# Designing a minibinder for a putative pre-16S rRNA nuclease

The target is a putative pre-16S rRNA nuclease from Campylobacterales, possibly a single domain of it.

Target sequence: MKTLALDIGLKRIGLALCINKTIAMPLDAVIRKNRNQAANEIRKYIKEYDINTLVVGIPIGGSGEDEMCKRIKHFVSLLEFDKEIFFVDESFSSKKAQEFKIANLKKKDGKLDSLAAYLILKDFYGLI

Starting binder, 90 residues: DDDDIDAFFDGLQAFLDQQNGDGDPDSPAYQSFATARATFSFARDFWNMRDDLRQLAKDDPKLFRRLVRLFLSSMEYLLENLYDALEALQ

Predicted structure:
Amino acid sequence: MKTLALDIGLKRIGLALCINKTIAMPLDAVIRKNRNQAANEIRKYIKEYDINTLVVGIPIGGSGEDEMCKRIKHFVSLLEFDKEIFFVDESFSSKKAQEFKIANLKKKDGKLDSLAAYLILKDFYGLI
Amino acid sequence: DDDDIDAFFDGLQAFLDQQNGDGDPDSPAYQSFATARATFSFARDFWNMRDDLRQLAKDDPKLFRRLVRLFLSSMEYLLENLYDALEALQ
């Protein structure tokens, strides 16, 4: 069983892999130049790793967060993924994610985005 | 030793807090240190997965080697951010 976690942002998509609910790993992020390019790159990851489950973080509440949730779900539809997709609430992310305060970190290199996806994935499977 | 490494990060955090006030998230030193600490937490997790990784090395050695390469890239990122945090104290 192989799960790909997505932390979908406006400019970058953080990615993480989980193998058999035991090995979790941040992957290289995808830089969004346009929606088709980003969707194509993620479809390549799905094929390359033989992914059968997606875990996608979504934000809770607030006036701007409904729009972001809609943008996230629209982007996920572009992946044409026909297996299980789980949308998970990022605010339920673990004490570990809150302890590191990744949401307050401003580095734009994609690695923090993938670390965020990694923490979402570990929390989803209870690996924290 | 994990306890020694945690003490190192705790000491660095306390020192940075003294220099920059209590956790100014916009300071360059805070940003780089917090990034390094978060990346180190992954490094510790990777070590703790070592029995599962050993089994993966047998079952799918190509995937195992790819994960090791990604881990090494994360360690480079960790060191870069530690260096940046220390330099920002000047």
């Amino acid at each position: 069983m192989k799960t790909l976690a997505l932390d979908i942002g406006l400019k970058r998509i953080g990615l993480a892999l989980c193998i058999n609910k035991t090995i979790a790993m941040p992957l290289d992020a995808v830089i969004r130049k346009n929606r088709n390019q980003a969707a194509n790159e993620i479809r390549k990851y799905i094929k390359e790793y033989d992914i059968n489950t997606l875990v996608v973080g979504i934000p809770i509440g607030g006036s701007g967060e409904d729009e972001m949730c809609k943008r996230i779900k629209h982007f996920v539809s572009l992946l044409e993924f026909d297996k299980e997709i789980f949308f998970v609430d990022e605010s339920f992310s673990s004490k570990k994610a809150q302890e590191f305060k990744i949401a307050n970190l401003k580095k734009k290199d994609g690695k923090l985005d993938s670390l965020a996806a990694y923490l979402i994935l570990k929390d989803f499977y209870g690996l924290i | 030793d994990d306890d020694d490494i945690d003490a190192f990060f705790d000491g660095l955090q306390a020192f940075l807090d003294q220099q920059n006030g209590d956790g100014d998230p916009d300071s360059p030193a805070y940003q780089s240190f917090a990034t390094a600490r978060a990346t180190f937490s992954f490094a510790r997790d990777f070590w703790n997965m070592r029995d599962d990784l050993r089994q993966l090395a047998k079952d799918d050695p190509k995937l195992f080697r790819r994960l090791v390469r990604l881990f090494l890239s994360s360690m480079e990122y960790l060191l870069e951010n530690l260096y940046d945090a220390l330099e920002a104290l000047q």

Every structure and outcome here is a computed prediction, and nothing comes from an assay.

## The binder's helices 2 and 3

Is swapping L to V at position 53 and L to I at 63 likely to strengthen binding? No, it probably weakens it. On helix 2, the shorter V53 only grazes the target's I23. On helix 3, I63 keeps the target's Y49 but trades I19 for K2. Either swap could loosen the hydrophobic fit, and the starting binder remains the working design.

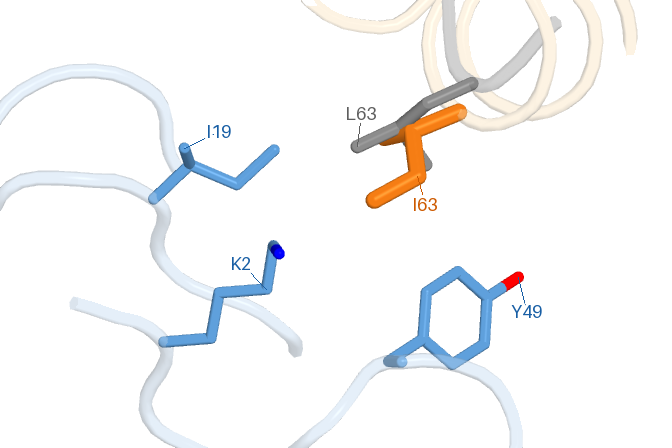
L to I at position 63, with the old side chain gray, the new one orange and the target's K2, I19 and Y49 blue. Dashes in these pictures mark polar contacts in a single prediction; the discussion ignores those that don't recur across predictions.

Should D to F at position 45, with D to N at 52, count as a downgrade? Yes, a large predicted one. D45 hydrogen-bonds to the target's Y118 and forms a salt bridge with K122, neither of which phenylalanine can do, while D52 lies against the target's I23. The variant has no reliable placement on the target, so its new contacts are unknown.

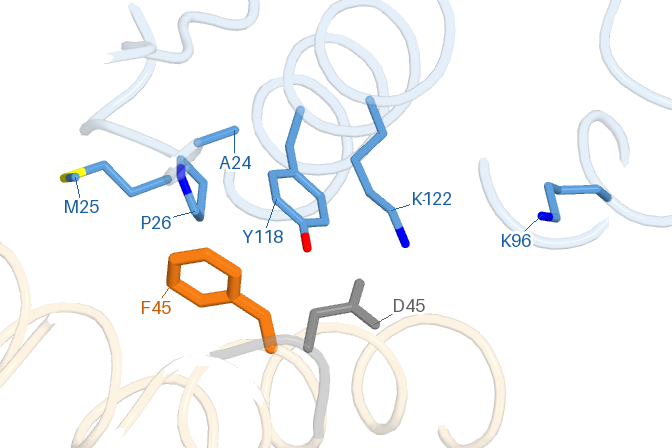
D to F at position 45, near the target's K96, Y118 and K122.

What would you anticipate from F to N at position 42 and D to V at 52? A steep decline in predicted binding. Again, no trustworthy complex emerges. F42 rests against the target's M25, P26 and Y118, a largely nonpolar patch that should suit asparagine poorly, though the swap at 52 may share the blame.

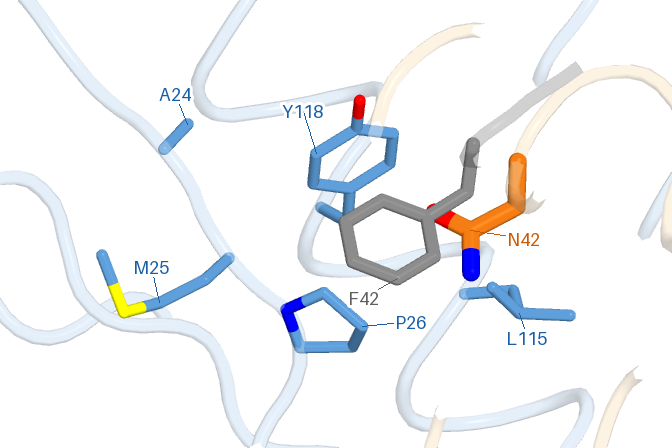
F to N at position 42, near the target's M25, P26 and Y118.

Is S to Y at position 74 a gain, a loss or neutral? A predicted gain. The small serine on helix 3 has no lasting contact, whereas tyrosine reaches the target's P26, K111 and L115 and hydrogen-bonds to the backbone of L27. A large ring with a polar tip seems well suited to this unused space, and Y74 joins the working design.

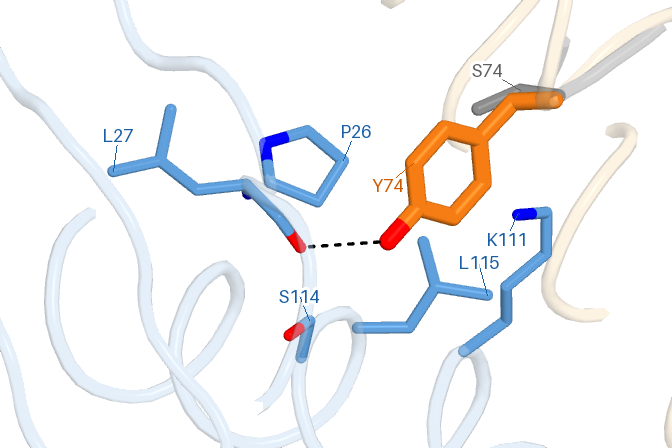
S to Y at position 74, among the target's P26, L27, K111 and L115.

What does L to W at position 56 do to affinity? It sharply reduces it, the prediction says. Leucine sits against the target's I23, while tryptophan meets I19 and M25 instead. The whole binder shifts, and its Q31 loses the target's A103 and K106. The ring is probably too bulky for this spot.

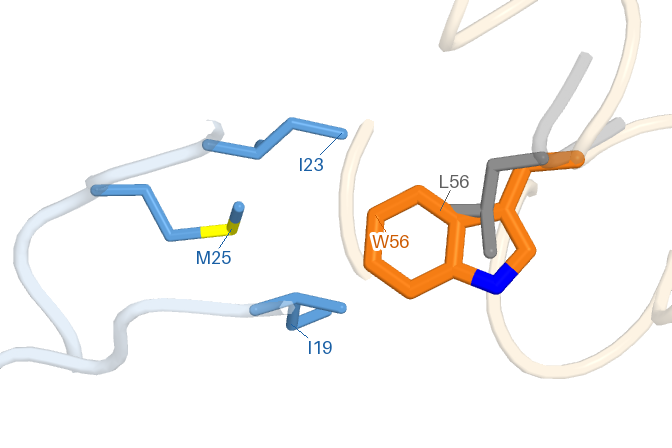
L to W at position 56, near the target's I19, I23 and M25.

Is binding better after F to Y at position 42 and S to D at 73? No, it is predicted to be worse. Y42 keeps the same neighbours as phenylalanine. D73, however, gives up serine's hydrogen bond to the target's K111 and puts a negative charge near the target's D28. Repulsion is a plausible cause, though the added hydroxyl at 42 could also cost something.

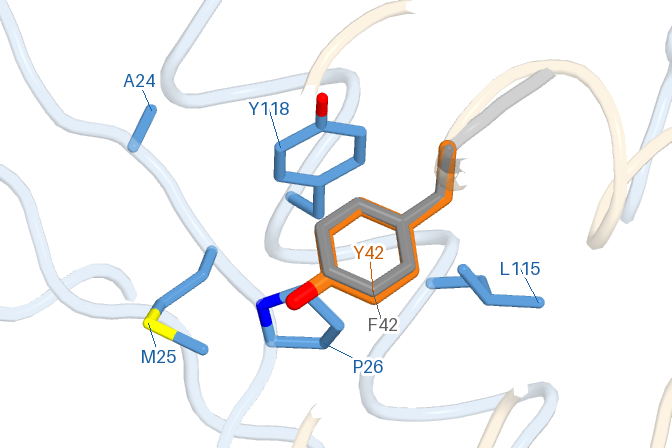
F to Y at position 42, beside the target's M25, P26, L115 and Y118.

## The interface's edges and centre

Is Q to F at position 19, with S to F at 32, likely to strengthen binding? Yes, likely, and both swaps are carried forward. Position 19, in a loop, has no steady contact before or after, and F32 loses serine's faint touch on the target's K107. Nearby, the binder's Q31 gains a hydrogen bond to the target's N104 backbone, but other contacts disappear. Any benefit looks indirect.

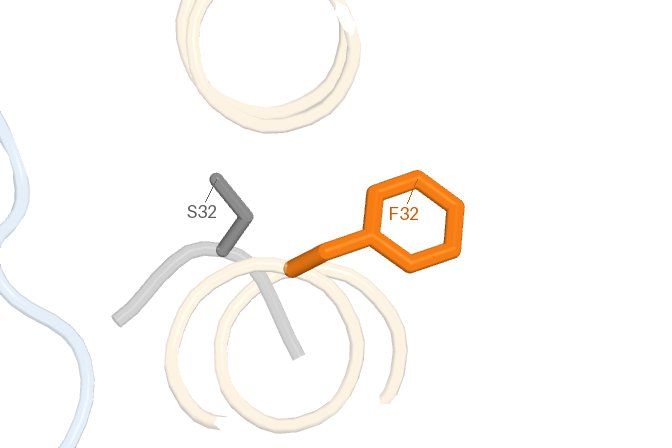
S to F at position 32, with the old binder overlaid on the new pose and no target residue close enough to draw.

Would A to L at position 34 and F to G at 42 be a step down? Yes, a long way down in predicted binding. L34 touches the target's I102 where alanine touched A103. Glycine gives up the ring's hold on the target's P26, L115 and Y118, and it also tends to destabilize helices, making it the likelier culprit.

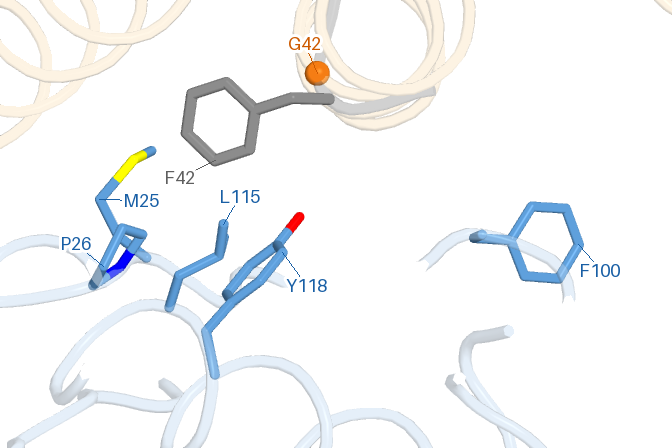
F to G at position 42, facing the target's P26, L115 and Y118.

If you tried F to L at position 46 and Y to G at 74, what would you expect? A predicted decline. L46 only brushes the target's M25, which phenylalanine sits firmly against. G74 loses all of tyrosine's contacts, including the hydrogen bond to the target's L27. That fits the earlier benefit of Y74, although both swaps remove packing.

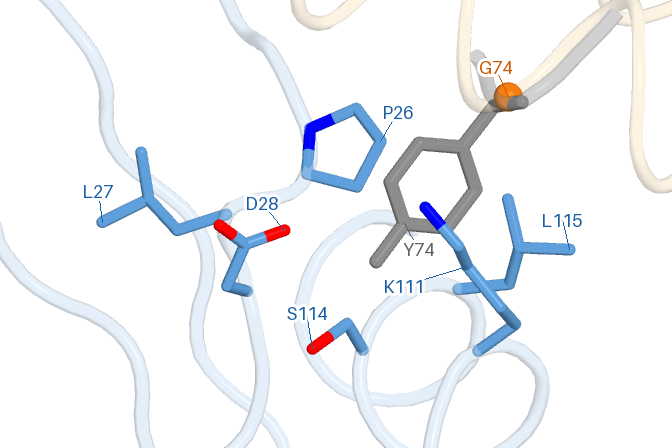
Y to G at position 74, facing the target's P26, L27, K111 and L115.

How would you label D to N at position 1 plus F to V at 40: gain, loss or neutral? A computed gain, so both enter the working design. Neither the chain's first residue nor position 40 on helix 2 makes steady contact with the target, before or after. The contacts don't explain this result.

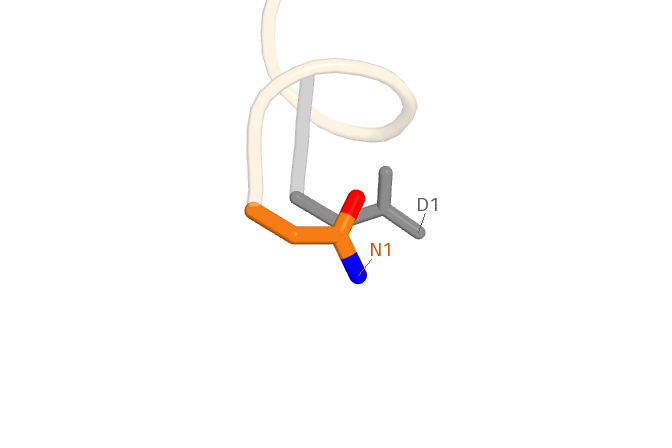
D to N at position 1, with no target residue close enough to draw.

What happens to affinity with A to F at position 38 and F to P at 71? It is predicted to stay about the same, and neither swap is kept. F38 retains alanine's contact with the target's F100 and adds K96 and L119. P71 loses the target's M25 and may strain helix 3. The effects could cancel, but neither is tested alone.

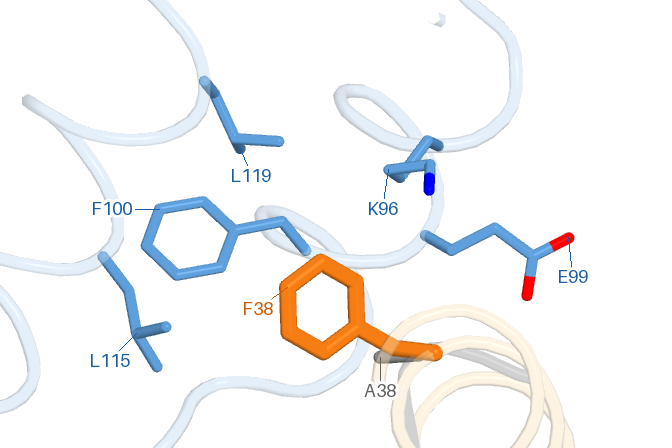
A to F at position 38, near the target's K96, F100 and L119.

## Facing the target's strands and helices

Does binding improve with F to Q at position 42 and L to F at 63? No, it is predicted to be far worse. Glutamine keeps the target's Y118 but loses P26, F100 and L115. F63 retains the target's I19 and Y49 and adds L17, so the lost nonpolar contact at 42 is the more obvious suspect.

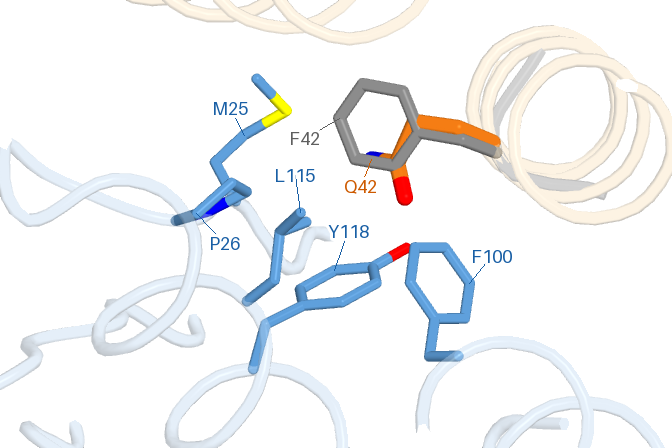
F to Q at position 42, near the target's P26, F100, L115 and Y118.

Are F to S at position 42 and L to A at 53 likely to tighten binding? No, they probably weaken it greatly. Serine hardly reaches the target's F100 and misses the ring's other partners, while alanine just skims the target's I23. Shrinking both side chains presumably leaves hydrophobic surface poorly covered.

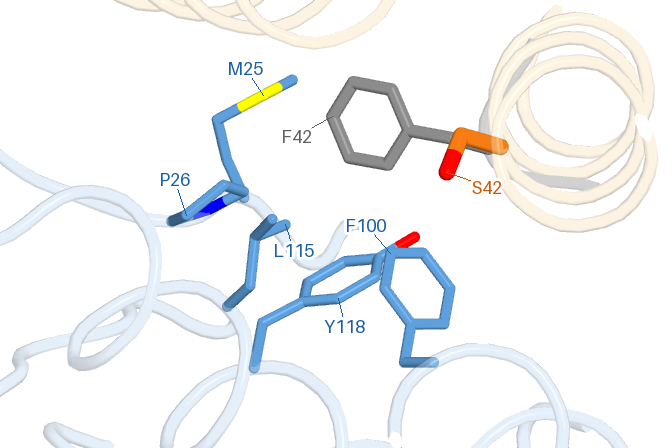
F to S at position 42, facing the target's P26, F100, L115 and Y118.

Is L to M at position 70 a downgrade? No, in the prediction it is essentially a lateral move. Leucine touches the target's M25 and L27, and methionine touches L27 and D28. This part of helix 3 appears to accept either similarly sized nonpolar residue. The working design keeps L70.

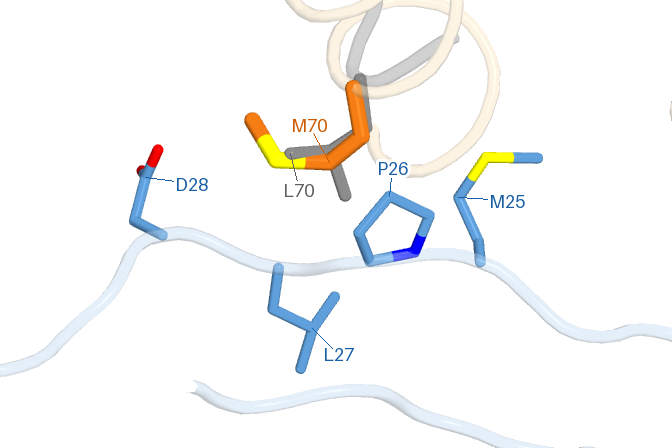
L to M at position 70, beside the target's M25, L27 and D28.

What outcome would you expect from F to R at position 42 and L to M at 63? A decline in modelled binding. M63 preserves leucine's contacts with the target's I19 and Y49, but R42 makes only glancing contact with the target's F100, L115, Y118 and L119. Arginine's long stem may stand in for part of the ring, though its charge is a poor match here.

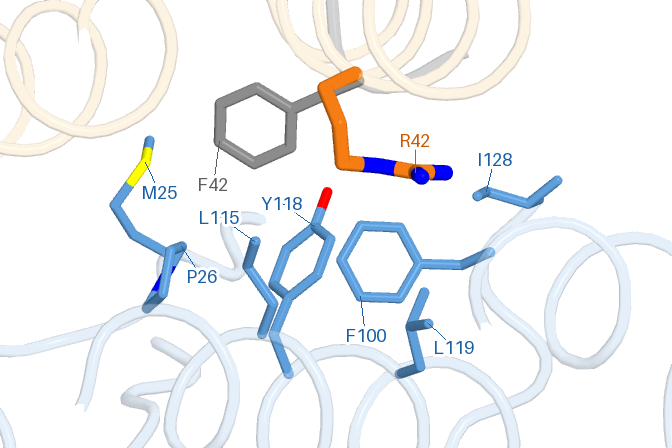
F to R at position 42, near the target's F100, L115, Y118 and L119.

Do D to W at position 45 and Y to W at 74 add up to a gain, a loss or neither? A predicted loss. W45 finds new contacts, including a hydrogen bond to the target's A24 backbone, but forfeits salt bridges to K96 and K122 and the bond to Y118. W74 keeps tyrosine's packing and bonds to the target's P26 backbone instead of L27. The missing charge pairs may matter most, though the swaps can't be separated.

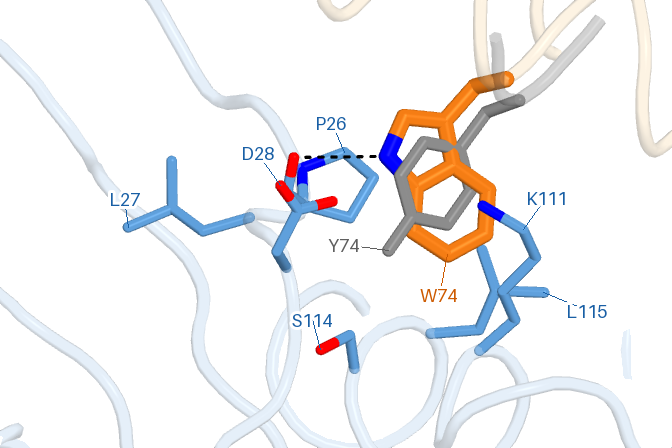
Y to W at position 74, among the target's P26, L27, K111 and L115.

What do Q to I at position 31 and D to E at 84 do to affinity? They leave the predicted affinity about where it is, and neither is kept. I31 loses glutamine's hydrogen bonds to the target's I102 and N104 backbone, while E84 preserves aspartate's salt bridge with the target's K106. Those hydrogen bonds may contribute little.

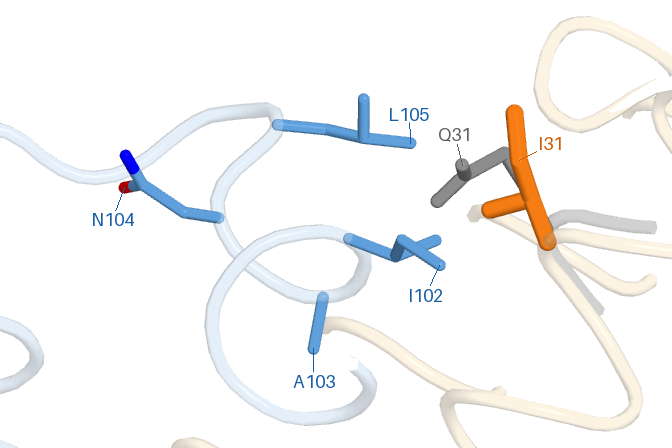
Q to I at position 31, beside the target's I102, A103 and N104.

## What this target wants

The best design overall carries D to N at position 1, Q to F at 19, S to F at 32, F to V at 40 and S to Y at 74. It is predicted to bind far better than the starting binder, with a confidently modelled interface.

Final sequence: NDDDIDAFFDGLQAFLDQFNGDGDPDSPAYQFFATARATVSFARDFWNMRDDLRQLAKDDPKLFRRLVRLFLSYMEYLLENLYDALEALQ

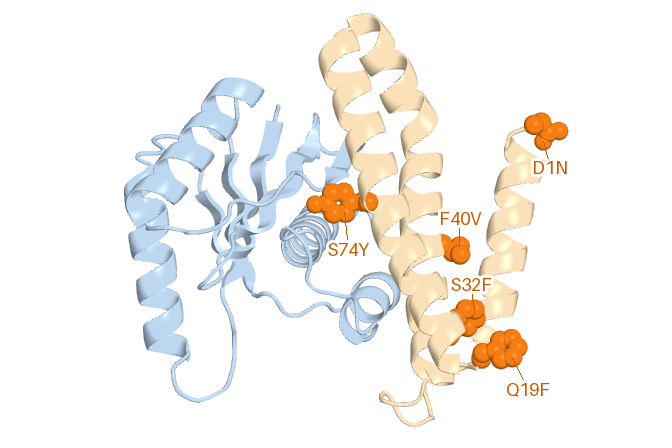
The final complex, with the target pale blue, the binder pale orange and side chains that differ from the start as orange spheres.

The predictions favor aromatic residues at the centre of binder helices 2 and 3. F42 covers the target's P26, F100, L115 and Y118, and every variant replacing it fares worse, though always alongside another swap. Y74, the only improvement isolated to one swap, combines packing with a hydrogen bond to the target's backbone.

Around them, the predictions favor nonpolar side chains: F46 against the target's M25, L53 and L56 against I23, L63 against I19 and Y49, and leucine or methionine at 70 against L27. They also favor the acidic D45 between the target's K96 and K122.

The changes they disfavor are small or polar residues at 42, tryptophan at 56 and, less certainly, large aromatics at 45, shorter side chains at 53 and a negative charge at 73 near the target's D28.